# Designing a minibinder against an iron-molybdenum cofactor biosynthesis domain

The target is a dinitrogenase iron-molybdenum cofactor biosynthesis domain-containing protein from Leptolyngbyaceae, possibly just one domain of it.

Target sequence: MKLLLANEADCRFFKFWHGDRVCNGINYQGEMFLQFHSFSVRRRDQAYEVGSKLLDRGISVLISCSQQEYILGVSLRGNWWKGNEPENQRLLQEIQNLEAALVVRQAQDEG

Starting binder, 87 residues: MEEEEEEEEEEFEKMLREFLEALRERGIDVKEEVVEKFIEKIRKKGALIVFEIDEDGHLIFKANNPEDLWDSLAEAVEDFYELLKEQ

Predicted complex (target, then binder):
């Protein structure tokens, strides 16, 4: 498992349908990531903290860096996102809970 | 058999026209022959059924089994960006 740092200019953004939702994807050097959360530049430490938590769960991550934001992506390879086995369903739920907490934090910081 | 081939050719031509129009609407000026090669390559990968271009010029994929196709999707994204360079 690894954390990758990339300049946003080297990332190729795309979208894909999964079920009835449109998801945001990131292609970096042929590796595929799901855009998980965008952090303002003043939240850099939080982006690394969350990335570290995801690595502890066995998920490879990408941080796409620009002057405006850090975009944290989670690898689309492997079993975590499939949700078709109990272990994967538990991991997916933990990731969704983490995302929900980040949304709350962001709203509080902006409010 | 012949009717199925005609339907596939009609669907290919419709997909090509729609994709070319989407590129033109977004100001992306690419030769039709380059776009045709891209779409033919993507169609031969099998499970990629539908793709579009959003308002920002990003590729949108609709695939039946995306988890089995991540390598093909990665290649398609890279091929699309190479297509943009050839204008």
């Amino acid at each position: 498992m690894k954390l990758l740092l990339a300049n946003e200019a080297d990332c190729r953004f795309f979208k894909f349908w999964h079920g009835d939702r449109v998801c945001n994807g990131i292609n970096y050097q042929g590796e595929m990531f799901l855009q998980f959360h965008s952090f303002s530049v003043r939240r850099r430490d939080q982006a690394y903290e969350v990335g570290s938590k995801l690595l502890d769960r066995g998920i490879s991550v990408l941080i796409s860096c620009s002057q405006q934001e850090y975009i944290l992506g989670v690898s689309l390879r492997g079993n975590w996102w499939k949700g078709n086995e109990p272990e994967n369903q538990r991991l997916l739920q933990e990731i969704q809970n983490l995302e929900a907490a980040l949304v709350v934090r962001q709203a509080q910081d902006e409010g | 058999m012949e009717e199925e081939e005609e339907e596939e050719e009609e669907e290919f031509e419709k997909m090509l026209r729609e994709f070319l129009e989407a590129l033109r609407e977004r100001g992306i000026d690419v030769k039709e022959e380059v776009v045709e090669k891209f779409i033919e390559k993507i169609r031969k990968k099998g499970a990629l059924i539908v793709f579009e271009i959003d308002e920002d010029g990003h590729l949108i994929f609709k695939a039946n089994n995306p988890e089995d196709l991540w390598d093909s999707l990665a290649e398609a994204v890279e091929d699309f960006y190479e297509l943009l360079k050839e204008q």

Every structure and outcome here is a computed prediction, with nothing measured in a lab.

The binder's strand 2 pairs with a target strand through backbone hydrogen bonds to target K15 and W17. Alongside it, the binder's helix 3 covers the hydrophobic target residues F14, F16, M32 and L76, flanked by target R12 and R77. Each trial mutates the working design, meaning the best binder so far.

## The paired strand and helix 3

Problem 1. Say we engineer I to D at position 60 and A to T at position 74 into the binder. Gain, loss, or no real change in predicted binding?

Solution. Loss. In the working design, I60 rests against target K15, while A74 sits against target M32 and hydrogen bonds through its backbone to target N27. The variant has no reliable placement on the target. Aspartate is a poor strand former and threonine may crowd a tight spot, so either mutation could be responsible.

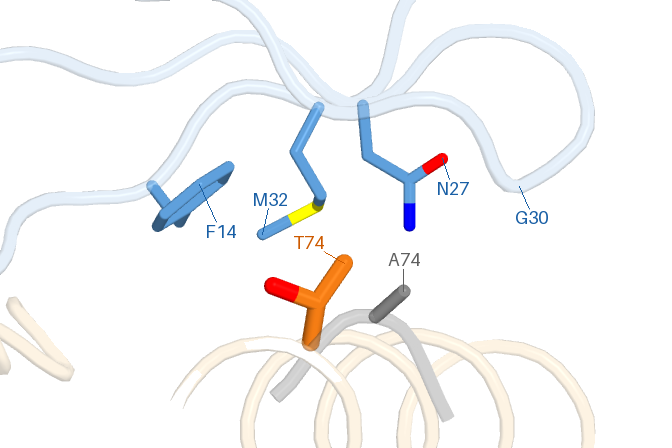
A to T at position 74, overlaid on the working design's pose, with the old side chain gray, the new one orange, and target F14, N27, G30 and M32 blue. Dashes in these pictures mark polar contacts in a single prediction; the description keeps to bonds found in a majority of the models.

Problem 2. What is the expected affinity change for the variant with E to Q at position 67 and D to T at position 71?

Solution. A decrease. On helix 3, binder E67 lies against target K82, and binder D71 forms a salt bridge with target R77. The mutations remove both negative charges, and the modelled complex becomes uncertain. A poorer match to this positive patch is a plausible cause.

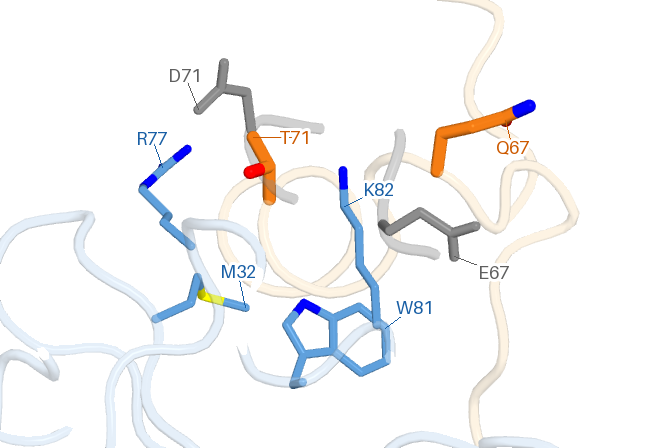
E to Q at position 67 and D to T at position 71, overlaid on the working design's pose near target R77, W81 and K82.

Problem 3. Would K to E at position 62 and Y to Q at position 81 help or hurt the modelled interaction?

Solution. Hurt. Binder K62 lies along target W17. Binder Y81 leans on target R12 and hydrogen bonds to the backbone of target F13. The variant's contacts cannot be trusted, but glutamate offers less hydrocarbon to a tryptophan than lysine does, and glutamine lacks tyrosine's ring and reach.

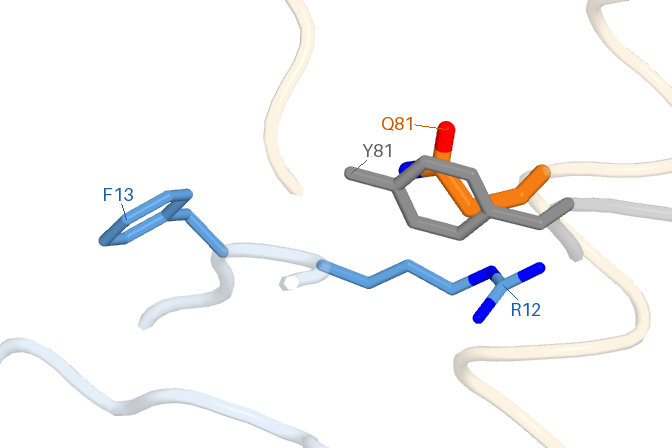
Y to Q at position 81, beside target R12 and F13.

Problem 4. How would you describe the predicted impact on binding of D to N at position 54 and I to A at position 60?

Solution. Negative, most likely. Both original residues touch target K15, and binder D54 also pairs with its charge. No convincing arrangement emerges for the variant. Asparagine drops the charge and alanine most of the nonpolar surface, probably leaving that lysine poorly held.

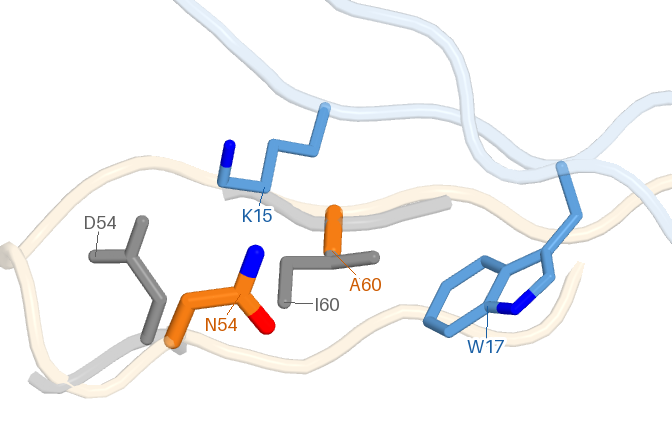
I to A at position 60 and D to N at position 54, near target K15 and W17.

## Helix 3 and the target loop at G30

Problem 5. Say we introduce W to I at position 70 and E to L at position 78. Is the prediction a gain, a loss, or no real change in binding?

Solution. A loss. Binder W70 nestles among target F16, M32, L76 and W81 and hydrogen bonds to the backbone of that leucine. Binder E78 hydrogen bonds to the backbone of target G30. Neither new side chain can form such bonds, and isoleucine fills less space than tryptophan, which may explain why the variant finds no dependable fit.

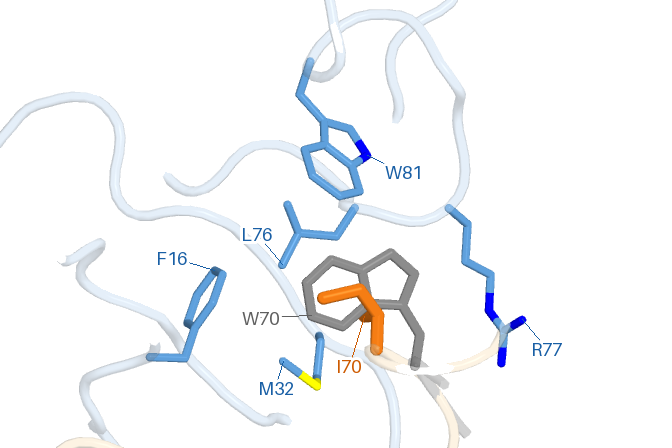
W to I at position 70, among target F16, M32, L76, R77 and W81.

Problem 6. What affinity change is expected from H to W at position 58 and E to T at position 78?

Solution. A decrease. Binder H58 only grazes target F13 and F14, and the variant is too uncertainly placed to show whether a larger ring reaches further. Threonine, less suited to helices than glutamate, may also forfeit the bond to target G30.

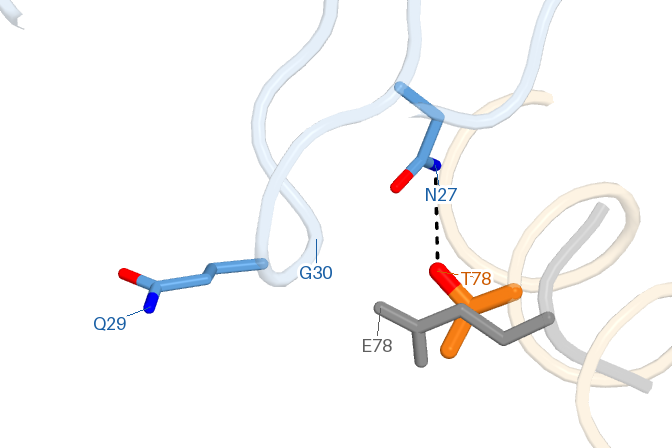
E to T at position 78, near target N27, Q29 and G30.

Problem 7. Are F to Y at position 61 and E to N at position 78 predicted to help or hurt the interaction?

Solution. Hurt. Binder F61 pairs its backbone with target K15 and W17 and sets its ring against target F14 and F16. The variant has no clear binding mode. Tyrosine may push a hydroxyl into nonpolar surroundings, while asparagine shortens and neutralizes the side chain that reaches target G30.

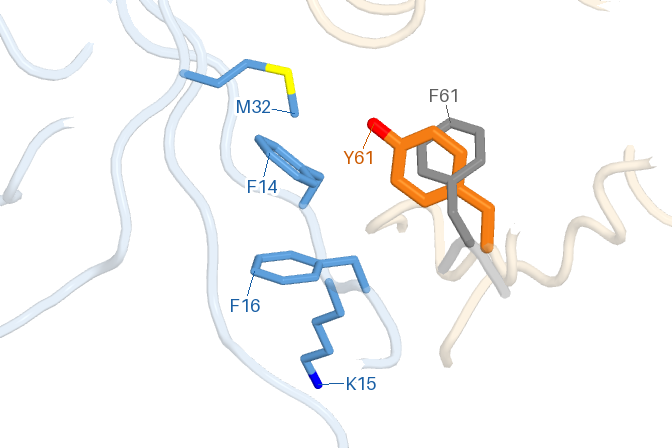
F to Y at position 61, near target F14, K15, F16 and M32.

Problem 8. How would you describe the computed effect on binding of L to F at position 73 and E to M at position 78?

Solution. Negative, most likely. Binder L73 just brushes target M32, but a light contact need not mean there is room for a ring. Methionine is also a poor substitute for glutamate in the hydrogen bond to target G30. With no trustworthy structure for the variant, both explanations remain open.

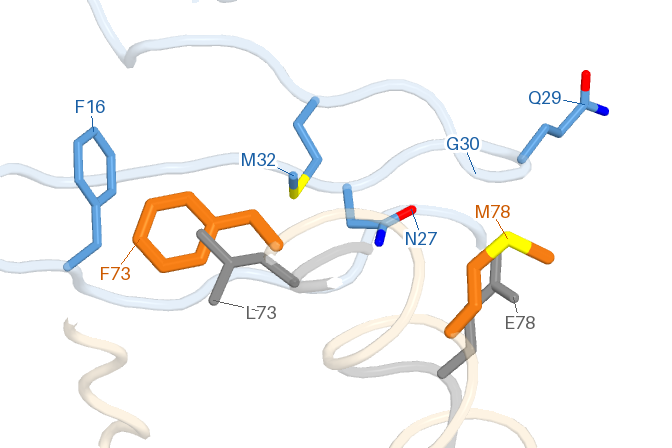
E to M at position 78 and L to F at position 73, near target F16, N27, G30 and M32.

Problem 9. Say we engineer E to K at position 5 and E to D at position 78. Gain, loss, or no real change in predicted binding?

Solution. A large gain. Position 78 trades its bond to target G30 for a salt bridge with target R12 and a hydrogen bond to target N27. Binder E82 also gains a salt bridge with target R12. Aspartate keeps the charge on a chain one carbon shorter, which seems to suit these partners.

Position 5, on helix 1, has no lasting target contact before or after. The contacts therefore point to binder D78, though it is not tested alone. Both mutations enter the working design.

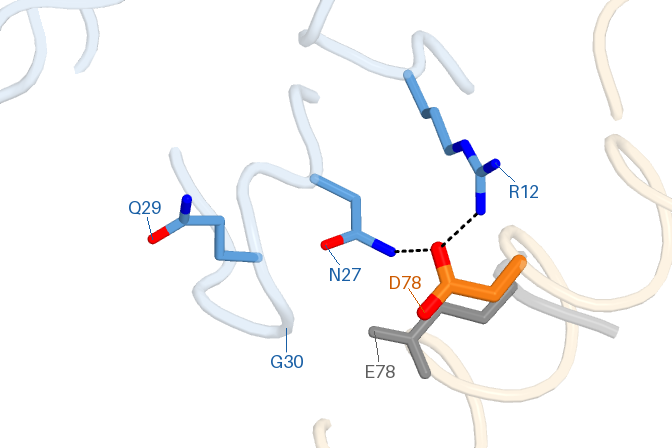
E to D at position 78, near target R12, N27, Q29 and G30.

## The strand around target R12 and F13

Problem 10. What is the expected affinity change for the variant with H to Y at position 58 and D to W at position 78?

Solution. A large decrease. In the working design, H58 now rests on target F13, and D78 engages target R12 and N27. The variant cannot be placed with confidence. Bulky, neutral tryptophan cannot keep the salt bridge, a likely cost, although tyrosine's share is unknown.

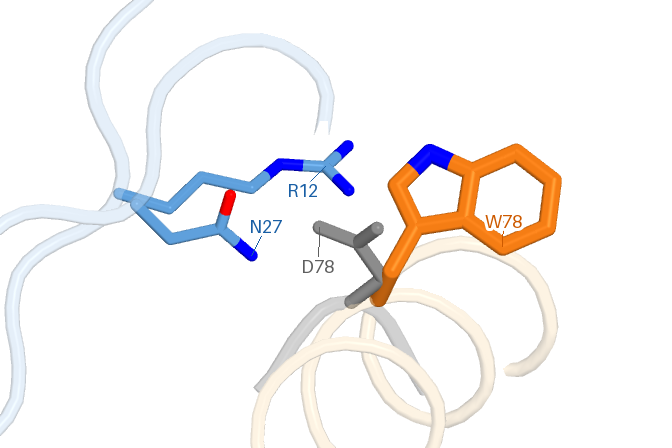
D to W at position 78, overlaid on the working design's pose beside target R12 and N27.

Problem 11. Would E to S at position 7 and H to L at position 58 help or hurt the modelled interaction?

Solution. Help, and greatly. Binder L58 keeps the contact with target F13 and adds one with target K15. Nearby, binder D56 gains a salt bridge to that lysine, and binder I60 now reaches target W17 and V22. Leucine may fit the phenyl ring and the lysine's hydrocarbon stem better than polar histidine does.

Position 7 makes no steady target contact in either form, though an indirect effect is possible. Both mutations are carried forward.

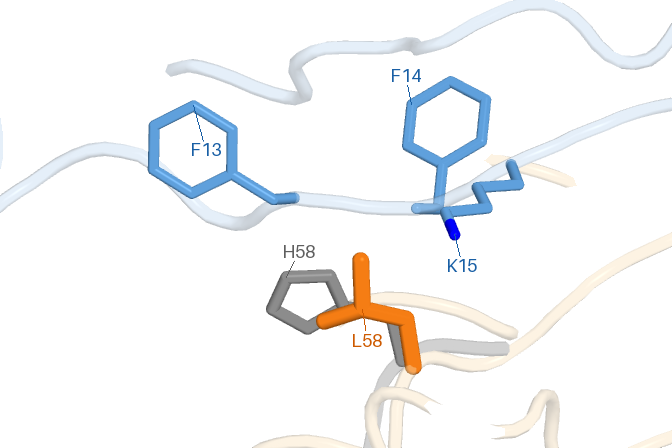
H to L at position 58, beside target F13, F14 and K15.

## The surface around target F16 and W17

Problem 12. How would you describe the predicted impact on binding of K to R at position 62 and W to L at position 70?

Solution. Strongly negative, most likely. Binder K62 touches target W17, and binder W70 now lies against target F16, M32, L76 and R77, still bonded to the leucine's backbone. The variant yields no reliable complex. Arginine preserves the charge, whereas leucine gives up both ring and hydrogen bond, making position 70 the likelier cause.

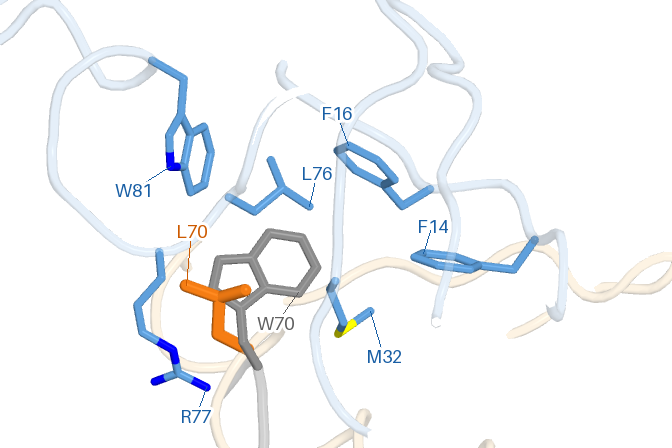
W to L at position 70, among target F16, M32, L76 and R77.

Problem 13. Say we introduce E to P at position 4 and K to R at position 62. Gain, loss, or no real change in computed binding?

Solution. No real change. Binder R62 lies against target W17 as lysine does, and position 4 has no steady target contact either way. Arginine appears tolerated, which strengthens the suspicion about position 70 in the previous trial. Neither mutation is kept.

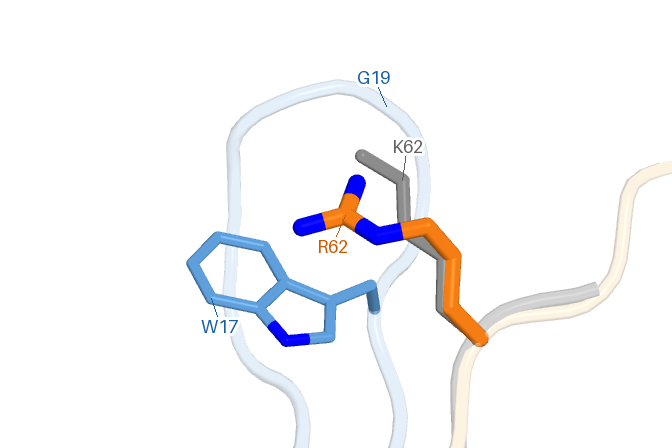
K to R at position 62, near target W17 and G19.

Problem 14. What affinity change is expected from W to V at position 70 and D to V at position 78?

Solution. A large decrease. Valine is probably too small to span target F16, M32 and L76 as tryptophan does, and it cannot replace aspartate's bonds to target R12 and N27. Its branched shape may also destabilize helix 3. The variant's placement is too doubtful to separate these effects.

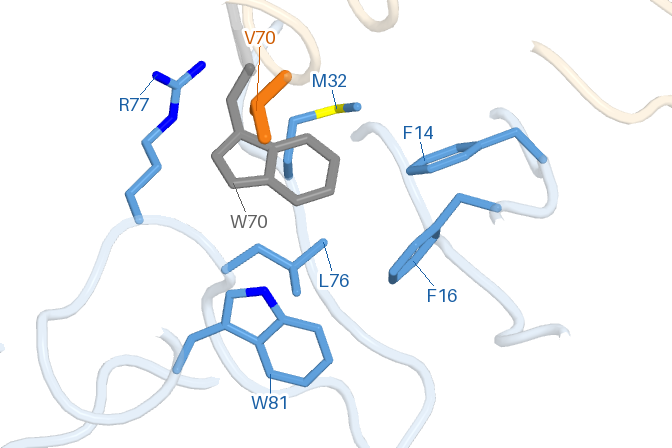
W to V at position 70, overlaid on the working design's pose among target F16, M32, L76 and R77.

Problem 15. Are F to I at position 61 and W to L at position 70 predicted to help or hurt the interaction?

Solution. Hurt. Binder I61 keeps the strand pairing and touches target F14, and binder L70 still meets target M32, L76 and R77. However, both lose target F16, and the hydrogen bond to target L76 disappears. Binder D56 and L58 also lose their hold on target K15, as does binder I60 on target W17.

The smaller side chains seem to underfill the hydrophobic surface. The contacts do not explain why this pair costs less than trial 12, which shares the leucine.

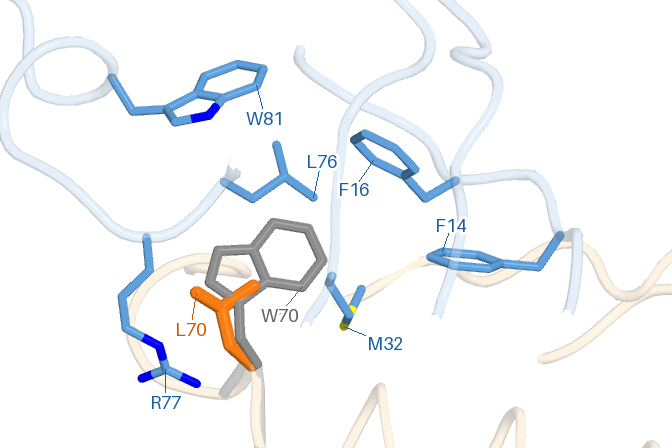
W to L at position 70, near target F14, F16, M32, L76 and R77.

Problem 16. How would you describe the expected effect on binding of F to L at position 61 and A to D at position 74?

Solution. Strongly negative, most likely. Binder F61 covers target F14 and F16, while binder A74 fits against target G30 and M32. No credible pose is found for the variant. Leucine may cover the rings less well, and aspartate may force a charge into a space suited to a methyl group.

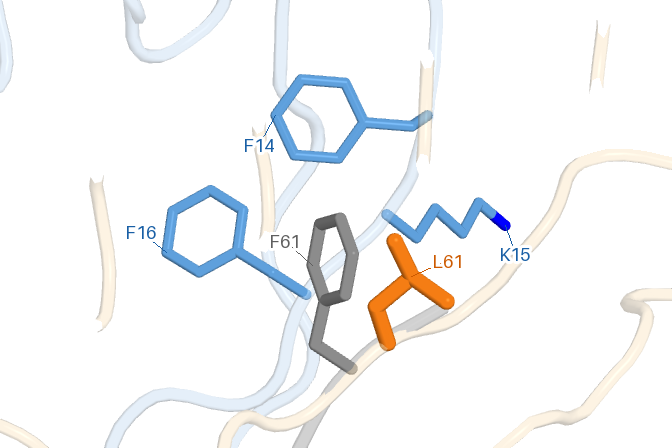
F to L at position 61, beside target F14, K15 and F16.

## The whole interface

The best design comes from trial 11 and is predicted to bind far better than the start, with a confidently modelled interface. It carries E to K at position 5, E to S at position 7, H to L at position 58 and E to D at position 78.

Final sequence: MEEEKESEEEEFEKMLREFLEALRERGIDVKEEVVEKFIEKIRKKGALIVFEIDEDGLLIFKANNPEDLWDSLAEAVDDFYELLKEQ

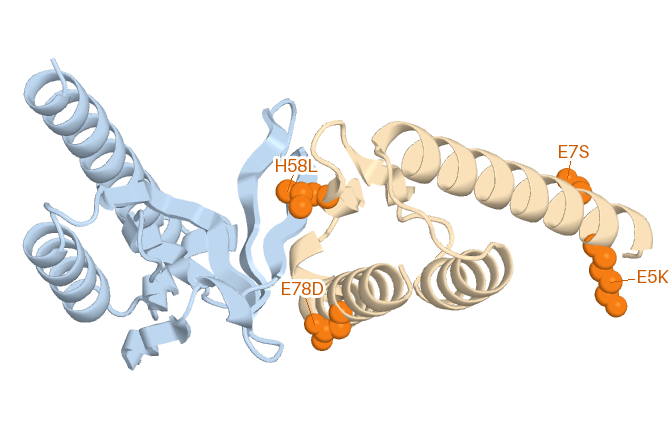
The final complex, with the target pale blue, the binder pale orange, and side chains that differ from the start as orange spheres.

Because every trial pairs its mutations, preferences at single positions are inferences. Along the strand, the predictions favor backbone pairing through binder L59 and F61, with nonpolar L58 and I60 and acidic D54 and D56 surrounding target K15. Either lysine or arginine at position 62 appears to suit target W17.

Over the hydrophobic center, they favor aromatic F61 and W70 and a small A74 on the binder. At the edges, they favor acids facing arginines: binder D71 for target R77, and binder D78 and E82 for target R12, with the ring of binder Y81 alongside.

The predictions disfavor variants that shrink the central aromatics, put tyrosine at position 61, enlarge position 74 or neutralize the acids at positions 54, 67 and 71. At position 78, every variant with a neutral side chain fares worse, and the favored choice is a short, negatively charged aspartate.